# A nanobody interface on an IclR family transcriptional regulator

The nanobody covers a surface of loops and short strand segments on an IclR family transcriptional regulator from Alcaligenaceae, where aromatic and aliphatic side chains lie beside polar and charged ones. All structures and binding outcomes here are predictions, with no experimental affinity data behind them.

Target sequence: MLHHNGPIRALLIVEALANSSEPLSLNELIHTTGIPKSSLIRHLHSLSQAEFIIRLPEQLGYTIGTRSLRLSANALHSTRFSRSARAILKKLVAKINESCNLTILAEDSVRYLVRVESDAPWSLQLYVQPNTPVPLHCTASGKLFLAHLALIEQKAYLHRLELKAFTKNSITDVSVLKTELETSKRQGFGIDNEEFVTGMAAIAVPIYDPKDSSKVLATVACHAVTARTSLSKLLSYRPVMAQAATEIATLLQS

Starting nanobody: QVQLQESGGGLVQPGGSLRLSCAASGRLSNVVSVSWFRQAPGKEREFVATAFVDLEMTFYADSVQGRFTVSRDNAKNTVYLQMNSLKPEDTAVYYCAIEERLSRNKATQYWGQGTQVTVSS

This is the structural model for those sequences.
Amino acid sequence: MLHHNGPIRALLIVEALANSSEPLSLNELIHTTGIPKSSLIRHLHSLSQAEFIIRLPEQLGYTIGTRSLRLSANALHSTRFSRSARAILKKLVAKINESCNLTILAEDSVRYLVRVESDAPWSLQLYVQPNTPVPLHCTASGKLFLAHLALIEQKAYLHRLELKAFTKNSITDVSVLKTELETSKRQGFGIDNEEFVTGMAAIAVPIYDPKDSSKVLATVACHAVTARTSLSKLLSYRPVMAQAATEIATLLQS
Amino acid sequence: QVQLQESGGGLVQPGGSLRLSCAASGRLSNVVSVSWFRQAPGKEREFVATAFVDLEMTFYADSVQGRFTVSRDNAKNTVYLQMNSLKPEDTAVYYCAIEERLSRNKATQYWGQGTQVTVSS
Repeated sequence: MLHHNGPIRALLIVEALANSSEPLSLNELIHTTGIPKSSLIRHLHSLSQAEFIIRLPEQLGYTIGTRSLRLSANALHSTRFSRSARAILKKLVAKINESCNLTILAEDSVRYLVRVESDAPWSLQLYVQPNTPVPLHCTASGKLFLAHLALIEQKAYLHRLELKAFTKNSITDVSVLKTELETSKRQGFGIDNEEFVTGMAAIAVPIYDPKDSSKVLATVACHAVTARTSLSKLLSYRPVMAQAATEIATLLQS
Repeated sequence: QVQLQESGGGLVQPGGSLRLSCAASGRLSNVVSVSWFRQAPGKEREFVATAFVDLEMTFYADSVQGRFTVSRDNAKNTVYLQMNSLKPEDTAVYYCAIEERLSRNKATQYWGQGTQVTVSS
């Protein structure tokens, strides 16, 4: 069927893993990539050693690795995508007059790709802090990401996450967090009600994969000072935030 | 037991600068963040800025972004708010607040008494 050289075969493996919401077995990778078994095993070994993929224990298969996540984040940060997404977010901020972010999930944290501030005349600086970890359990984006993970991944996160208190409002109980995640998934947005920073609230709306609406690739998040903007008013911005999220999603279509 | 003491407030003309200090007395074992709030007459107390201890990040209210800077002197257990390009609308009592993690599951908040900042011509 398809015959590709070694560099292309390695990329096909990474693409197959990146496009799957579940770990893939060796057999699944053979069928998805069309790479002969002996060659596939060599590529999987090399890619695992270089941390582009991870071999899971107990024959659970393979999933995307830390190095591939960093490469993807950096590529999005430095591309025409970031400039176009910034333009979309600038229009959103002009309508609602609140700061907005484009965020992704990076291992155990949220990472900001683009930030547009309501009072900044021109801002490039906010998307340049990709290494700052933002907690998952007490942020609107983080909870929305967790809520849309495949069940086996979500269970793994809930088992290992340390739900540290940042404020008196932080969710620190796993069973309370599970209920919050179910609500976030059902309602289609996440809420941070002063759970990360006292005096600030946030909401997040999902950017769905255009090819698979069950996957959240990124979020559009909006932050506000609660004394100036109530949570109820912030929630009223959801329709225009969702429109911006849809526009950003179209940038990802080939 | 833990007391926060703000200082550095005063009267300043528009466009001027002030530096507020917040010093903690007593023992704080696991500080999560130090924040500044302000309250103008007849208004609700509002968030101004937060600096995290273990995270390398700060947050600023949009109304002060680019004009105010939070910094820390860990040796003195002191946090500063540098306020530049002050405007009449920055007139308020400024409060320091600290979030302390008492246990993994519990955080508590301490407040200072406030320091007056007045910006007028």

Numbering is sequential along each chain and follows no antibody scheme. Each variant is compared with the parent sequence, the best design up to that point. Mutations always refer to the nanobody.

## CDR1, CDR2 and the base of CDR3

One variant combines Val32Thr, Thr58Glu and Glu99Asn. In the parent, Val32 of CDR1 rests against target Phe166, Thr58 of CDR2 has no stable contact, and Glu99 of CDR3 hydrogen-bonds to target Thr198. Predicted binding is roughly on a par with the parent, which is retained. The nanobody adopts a different pose, in which Thr32 touches and hydrogen-bonds to target Glu194, Glu58 remains unengaged, and Asn99 only grazes target Thr226 and Ala227. With the whole pose altered, the individual effects cannot be separated.

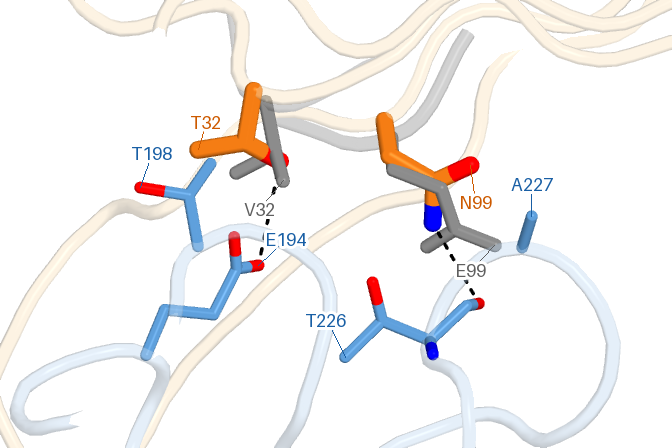
Val32Thr and Glu99Asn near target Glu194, Thr198, Thr226 and Ala227, with the parent laid onto the new pose, old side chains in gray, new ones in orange and target residues in blue. The close-ups each come from a single predicted structure, whose polar contacts are dashed; the text goes by what most predictions agree on, which may be fewer bonds.

Phe52Ile, Asp54Glu and Thr58Glu are made together in CDR2. Phe52 sits against target Phe166, Phe196 and Val197, while Asp54 and Thr58 have no lasting partners. The predicted effect on binding is favorable, and this variant becomes the parent. Ile52 keeps the same hydrophobic neighbors. Glu54, a methylene longer than aspartate, forms a salt bridge with target Lys164 and lies against Phe166. The backbone of Glu58 hydrogen-bonds to that of Tyr127, in a target strand.

Nearby, nanobody Met57 gains contact with target Tyr112 and Leu126, and nanobody Tyr60 with Tyr127, although nanobody Phe47 leaves Val197. Closer seating of CDR2 along the strand and the new charge pair could both contribute, but no single mutation can be credited.

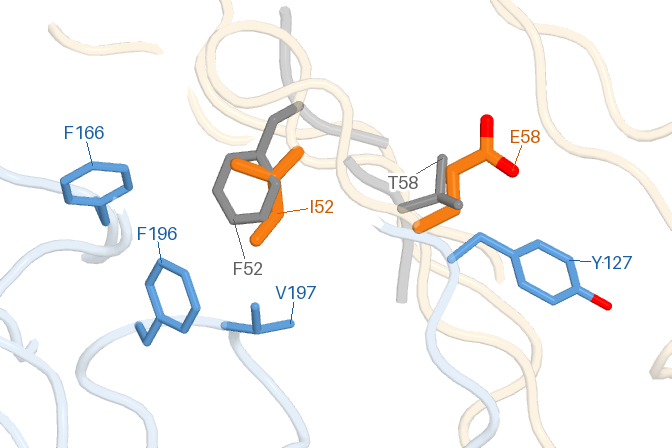
Phe52Ile and Thr58Glu with target Tyr127, Phe166, Phe196 and Val197.

## CDR3 along the target loop from Glu162 to Thr172

Lys106Ile replaces a CDR3 residue that only brushes target Ala165. In the model it severely impairs binding, and the parent stands. No reliable pose emerges. The slight original contact does not explain so large an effect, though a hydrophobic, β-branched residue may disturb the shape of CDR3.

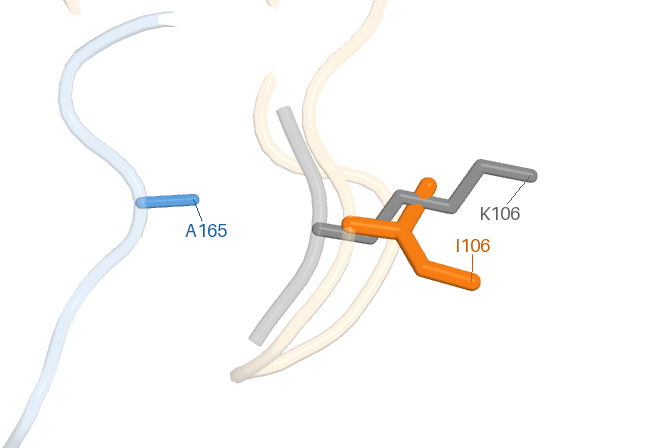
Lys106Ile beside target Ala165.

Asn105Ile alters a residue that lies against target Thr172 and hydrogen-bonds to it through its own backbone. The mutation is predicted to be strongly affinity-reducing and is not kept. The nanobody can no longer be placed with confidence. Isoleucine could in principle make the same backbone bond, so it may instead disfavor a local conformation that asparagine adopts easily.

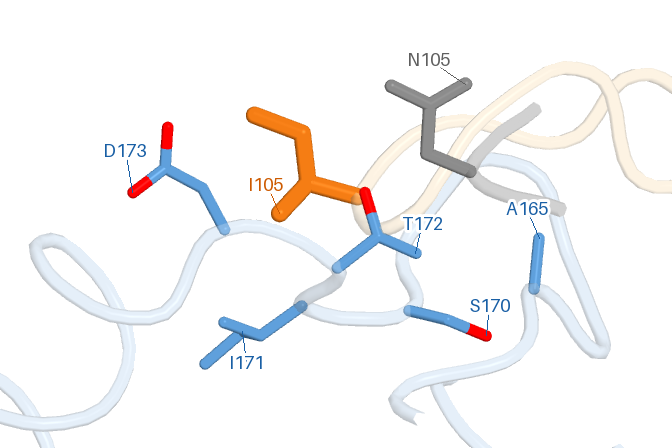
Asn105Ile, laid onto the parent's pose, with target Ala165 and Ser170 through Asp173.

Arg101Asp reverses the charge of a residue that runs along target Lys164, despite their like charges, and hydrogen-bonds to the backbone of Ala165. The computed hold on the target is far looser, so Arg101 stays. The model settles on no dependable pose. An acid might seem a better partner for lysine, but aspartate lacks the reach and hydrogen-bond donors of arginine, which appear to matter more.

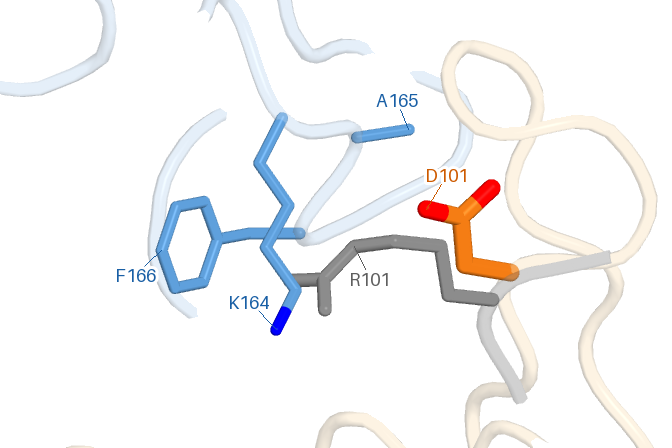
Arg101Asp with target Lys164, Ala165 and Phe166.

Ala107Met enlarges a side chain that nestles against target Ala165 and Thr167. The predicted result is a large loss of binding relative to the parent, which is unchanged. No convincing complex forms, plausibly because CDR3 approaches the target too closely here to accommodate methionine.

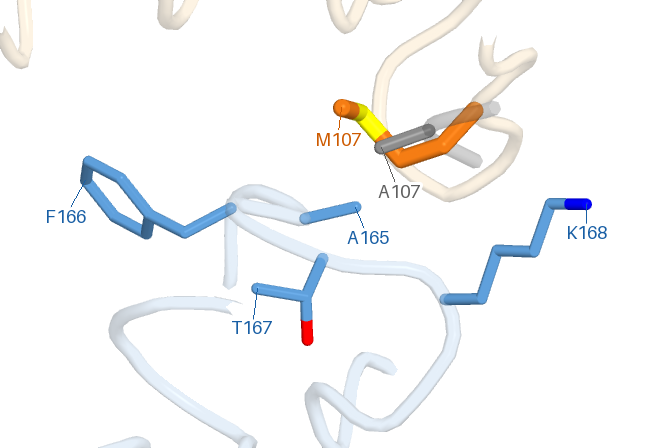
Ala107Met with target Ala165 through Lys168.

Glu99Tyr puts an aromatic ring in place of the carboxylate that hydrogen-bonds to target Thr198. Its modeled effect on binding is highly unfavorable, and it is set aside. The pose is left unresolved. The ring may crowd the base of CDR3 while failing to reproduce the hydrogen bond.

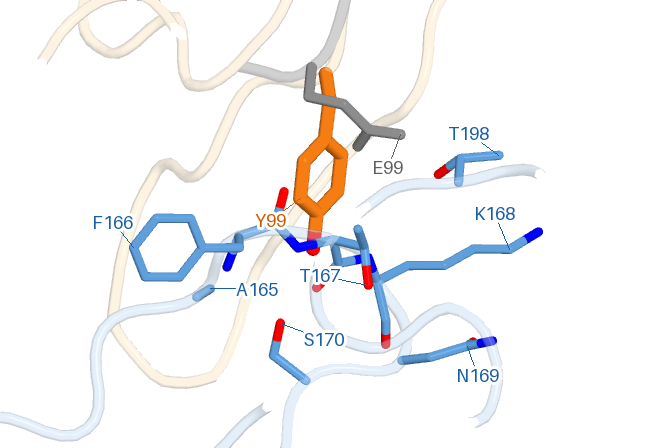
Glu99Tyr, laid onto the parent's pose, with target Ala165 through Ser170 and Thr198.

Glu99Gln, Arg101Ser and Lys106Arg are combined in CDR3. In the parent, Glu99 bonds to target Thr198, Arg101 engages Lys164 and the Ala165 backbone, and Lys106 skims Ala165. As modeled, the combination impairs binding and is not carried forward. Gln99 touches target Phe166 and Thr167 but lacks the Thr198 bond, Ser101 scarcely reaches Lys164 and Ala165, and Arg106 has no stable partner.

Nanobody Arg104 also loses its contact with target Glu162 and its backbone bond to Ala165, and nanobody Asp62 leaves Ala120. New contacts from nanobody Glu54 to Lys164 and Phe59 to Leu124 evidently do not compensate. A loosened CDR3 is the likely cause, though the share of each mutation is unknown.

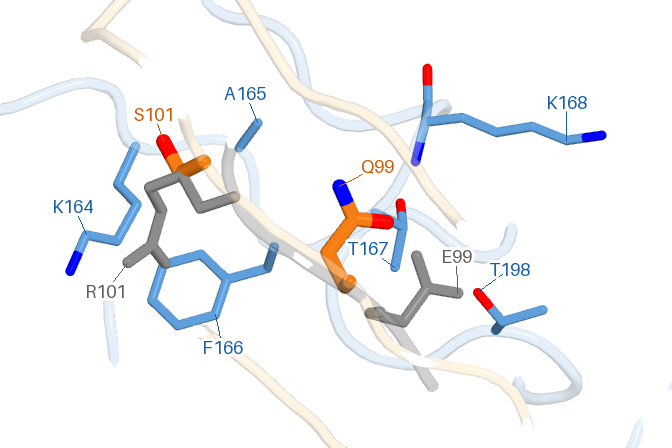
Glu99Gln and Arg101Ser with target Lys164 through Lys168 and Thr198.

Arg104Lys exchanges one basic residue for another where the side chain lies against target Glu162 and Lys164 and the backbone bonds to that of Ala165. The mutation is predicted to enhance affinity and joins the parent sequence. Lys104 makes the same contacts, so these do not explain the gain. Its slimmer end group may simply fit more easily.

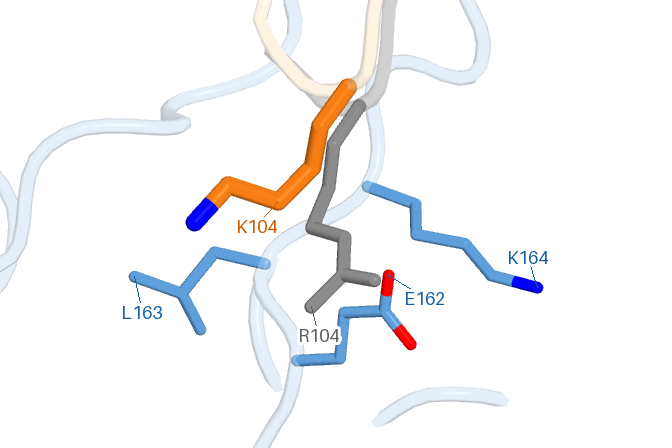
Arg104Lys with target Glu162, Leu163 and Lys164.

Arg101Gln places a neutral amide where arginine lines target Lys164 and bonds to the Ala165 backbone. The predicted hold is looser, and the parent is retained. Gln101 still touches Lys164 but loses the hydrogen bond. Nanobody Lys104 loses its own bond to Ala165, Glu54 leaves target Phe166, and Ala107 leaves target Thr167. In the framework, Phe37 gains contact with target Thr198, while Arg38 comes near the like charge of target Arg228. Arg101 thus seems to steady its neighbors, a benefit that outweighs any repulsion from Lys164.

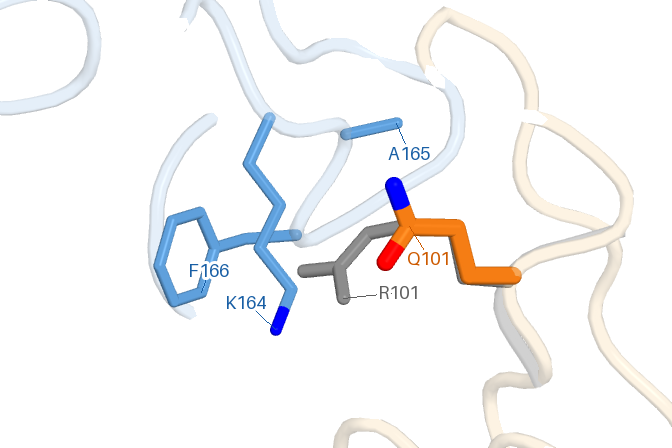
Arg101Gln with target Lys164, Ala165 and Phe166.

## The ends of CDR3 and target Thr198

Gln109Leu changes a residue at the end of CDR3 that makes only glancing contact with target Thr198. The prediction is a gain in binding over the parent, and the mutation is carried forward. Leu109 packs against Thr198, and nanobody Glu99 now also touches target Phe166 and Thr167. Leucine probably suits the threonine methyl group better than an amide does, and may help seat the base of the loop.

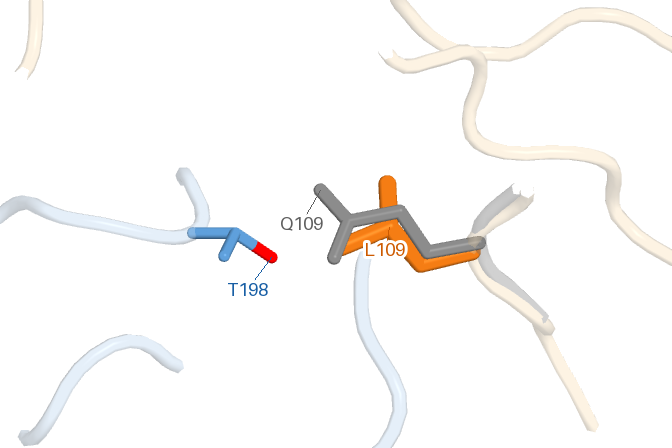
Gln109Leu with target Thr198.

Glu99Pro replaces the residue that now contacts target Phe166 and Thr167 and bonds to Thr198. The computed effect on binding is severely unfavorable, so Glu99 remains. No pose is well supported. Proline cannot supply the side-chain hydrogen bond, and its constrained backbone may redirect CDR3.

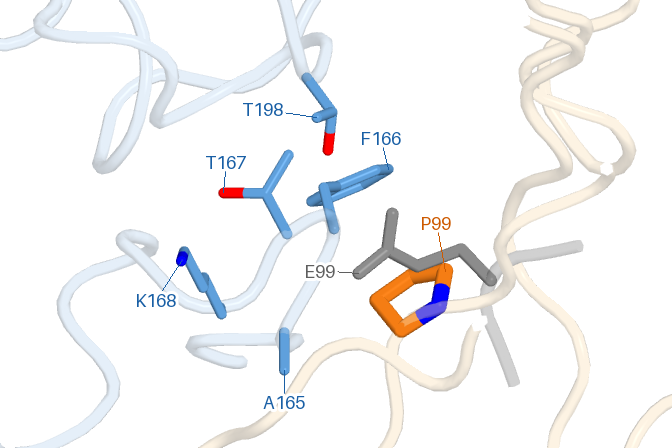
Glu99Pro with target Ala165 through Lys168 and Thr198.

## Contacts around target Lys164 and Phe166

Lys104Thr shortens and neutralizes the residue that touches target Glu162 and Lys164 and pairs its backbone with Ala165. The model leaves binding essentially unaffected, and the parent keeps Lys104. Thr104 preserves these interactions, and nanobody Met57 picks up contact with target Tyr112. Positive charge appears dispensable here, consistent with a position that works largely through its backbone.

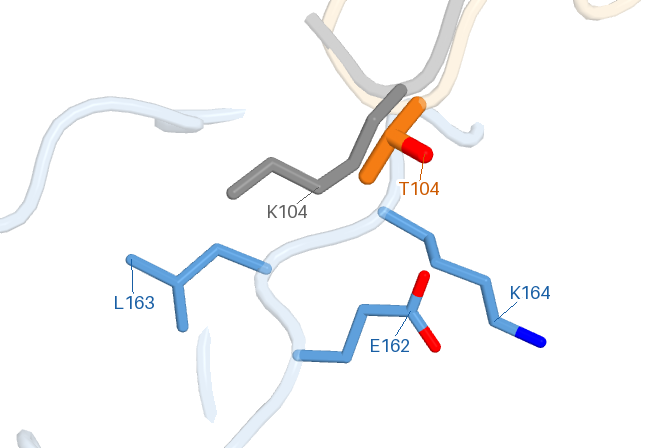
Lys104Thr with target Glu162, Leu163 and Lys164.

Arg101Ser, now made alone, truncates the side chain that spans target Lys164 and bonds to the Ala165 backbone. It is predicted to reduce affinity and is not adopted. Ser101 barely reaches Ala165. Nanobody Glu54 loses target Phe166 and Lys104 loses target Glu162, although Met57 gains Tyr112. Like aspartate and glutamine, serine seems unable to replace arginine's combination of length and hydrogen bonding.

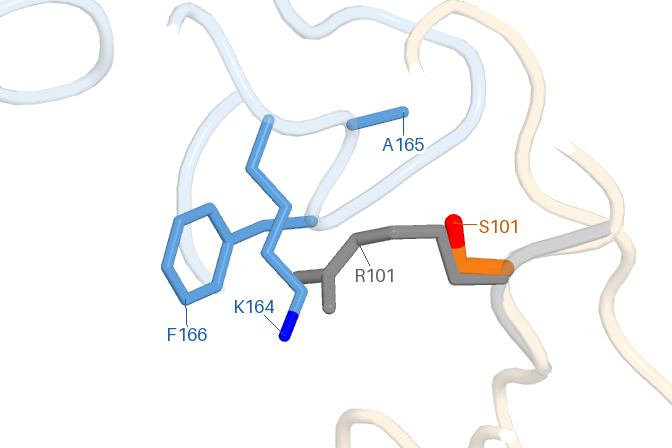
Arg101Ser with target Lys164, Ala165 and Phe166.

Val32Trp introduces a large ring in CDR1, where valine rests on target Phe166. The modeled hold becomes much looser, and Val32 is retained. Trp32 contacts Phe166 and Phe196 and hydrogen-bonds to the Phe196 backbone. However, nanobody Glu54 and Leu55 both lose Phe166, and Met57 loses target Val134. The indole probably gains its contacts by displacing CDR2.

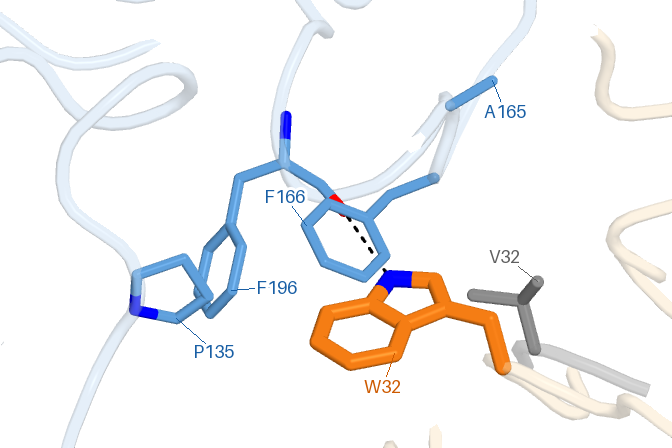
Val32Trp with target Pro135, Ala165, Phe166 and Phe196.

## The interface as a whole

The best design carries Phe52Ile, Asp54Glu, Thr58Glu, Arg104Lys and Gln109Leu. It is predicted to bind far better than the starting nanobody, and its interface is modeled with confidence.

Final nanobody: QVQLQESGGGLVQPGGSLRLSCAASGRLSNVVSVSWFRQAPGKEREFVATAIVELEMEFYADSVQGRFTVSRDNAKNTVYLQMNSLKPEDTAVYYCAIEERLSKNKATLYWGQGTQVTVSS

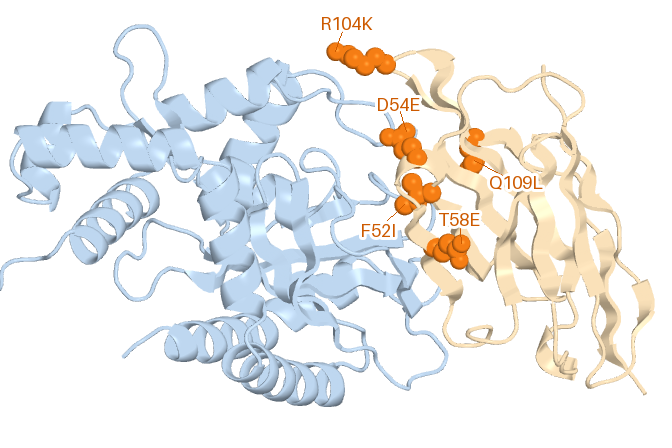
The whole final complex, with the target in pale blue, the nanobody in pale orange and the side chains that differ from the start as orange spheres.

The predictions favor hydrophobic cover over target Phe166, Phe196, Val197 and the neighboring Leu126 and Met200, supplied by nanobody Val32, Phe47, Ile52, Leu55, Met57 and Phe59. Beside this patch, the backbones of nanobody Glu58 and Tyr60 pair with target Tyr127 and Gln125. Nanobody Glu54 and Glu46 form salt bridges with target Lys164 and Arg228, although neither pairing is tested in isolation.

In CDR3, the models favor arginine at 101 to reach the target's Ala165 backbone, glutamate at 99 and leucine at 109 to engage Thr198, asparagine at 105 against Thr172, and a small residue at 107. Position 104 accepts lysine or threonine with its backbone bond intact. The predictions argue against added bulk at 32, 99 and 107, proline at 99, isoleucine at 105 or 106, and shortening Arg101, even to relieve its apparent charge conflict with target Lys164.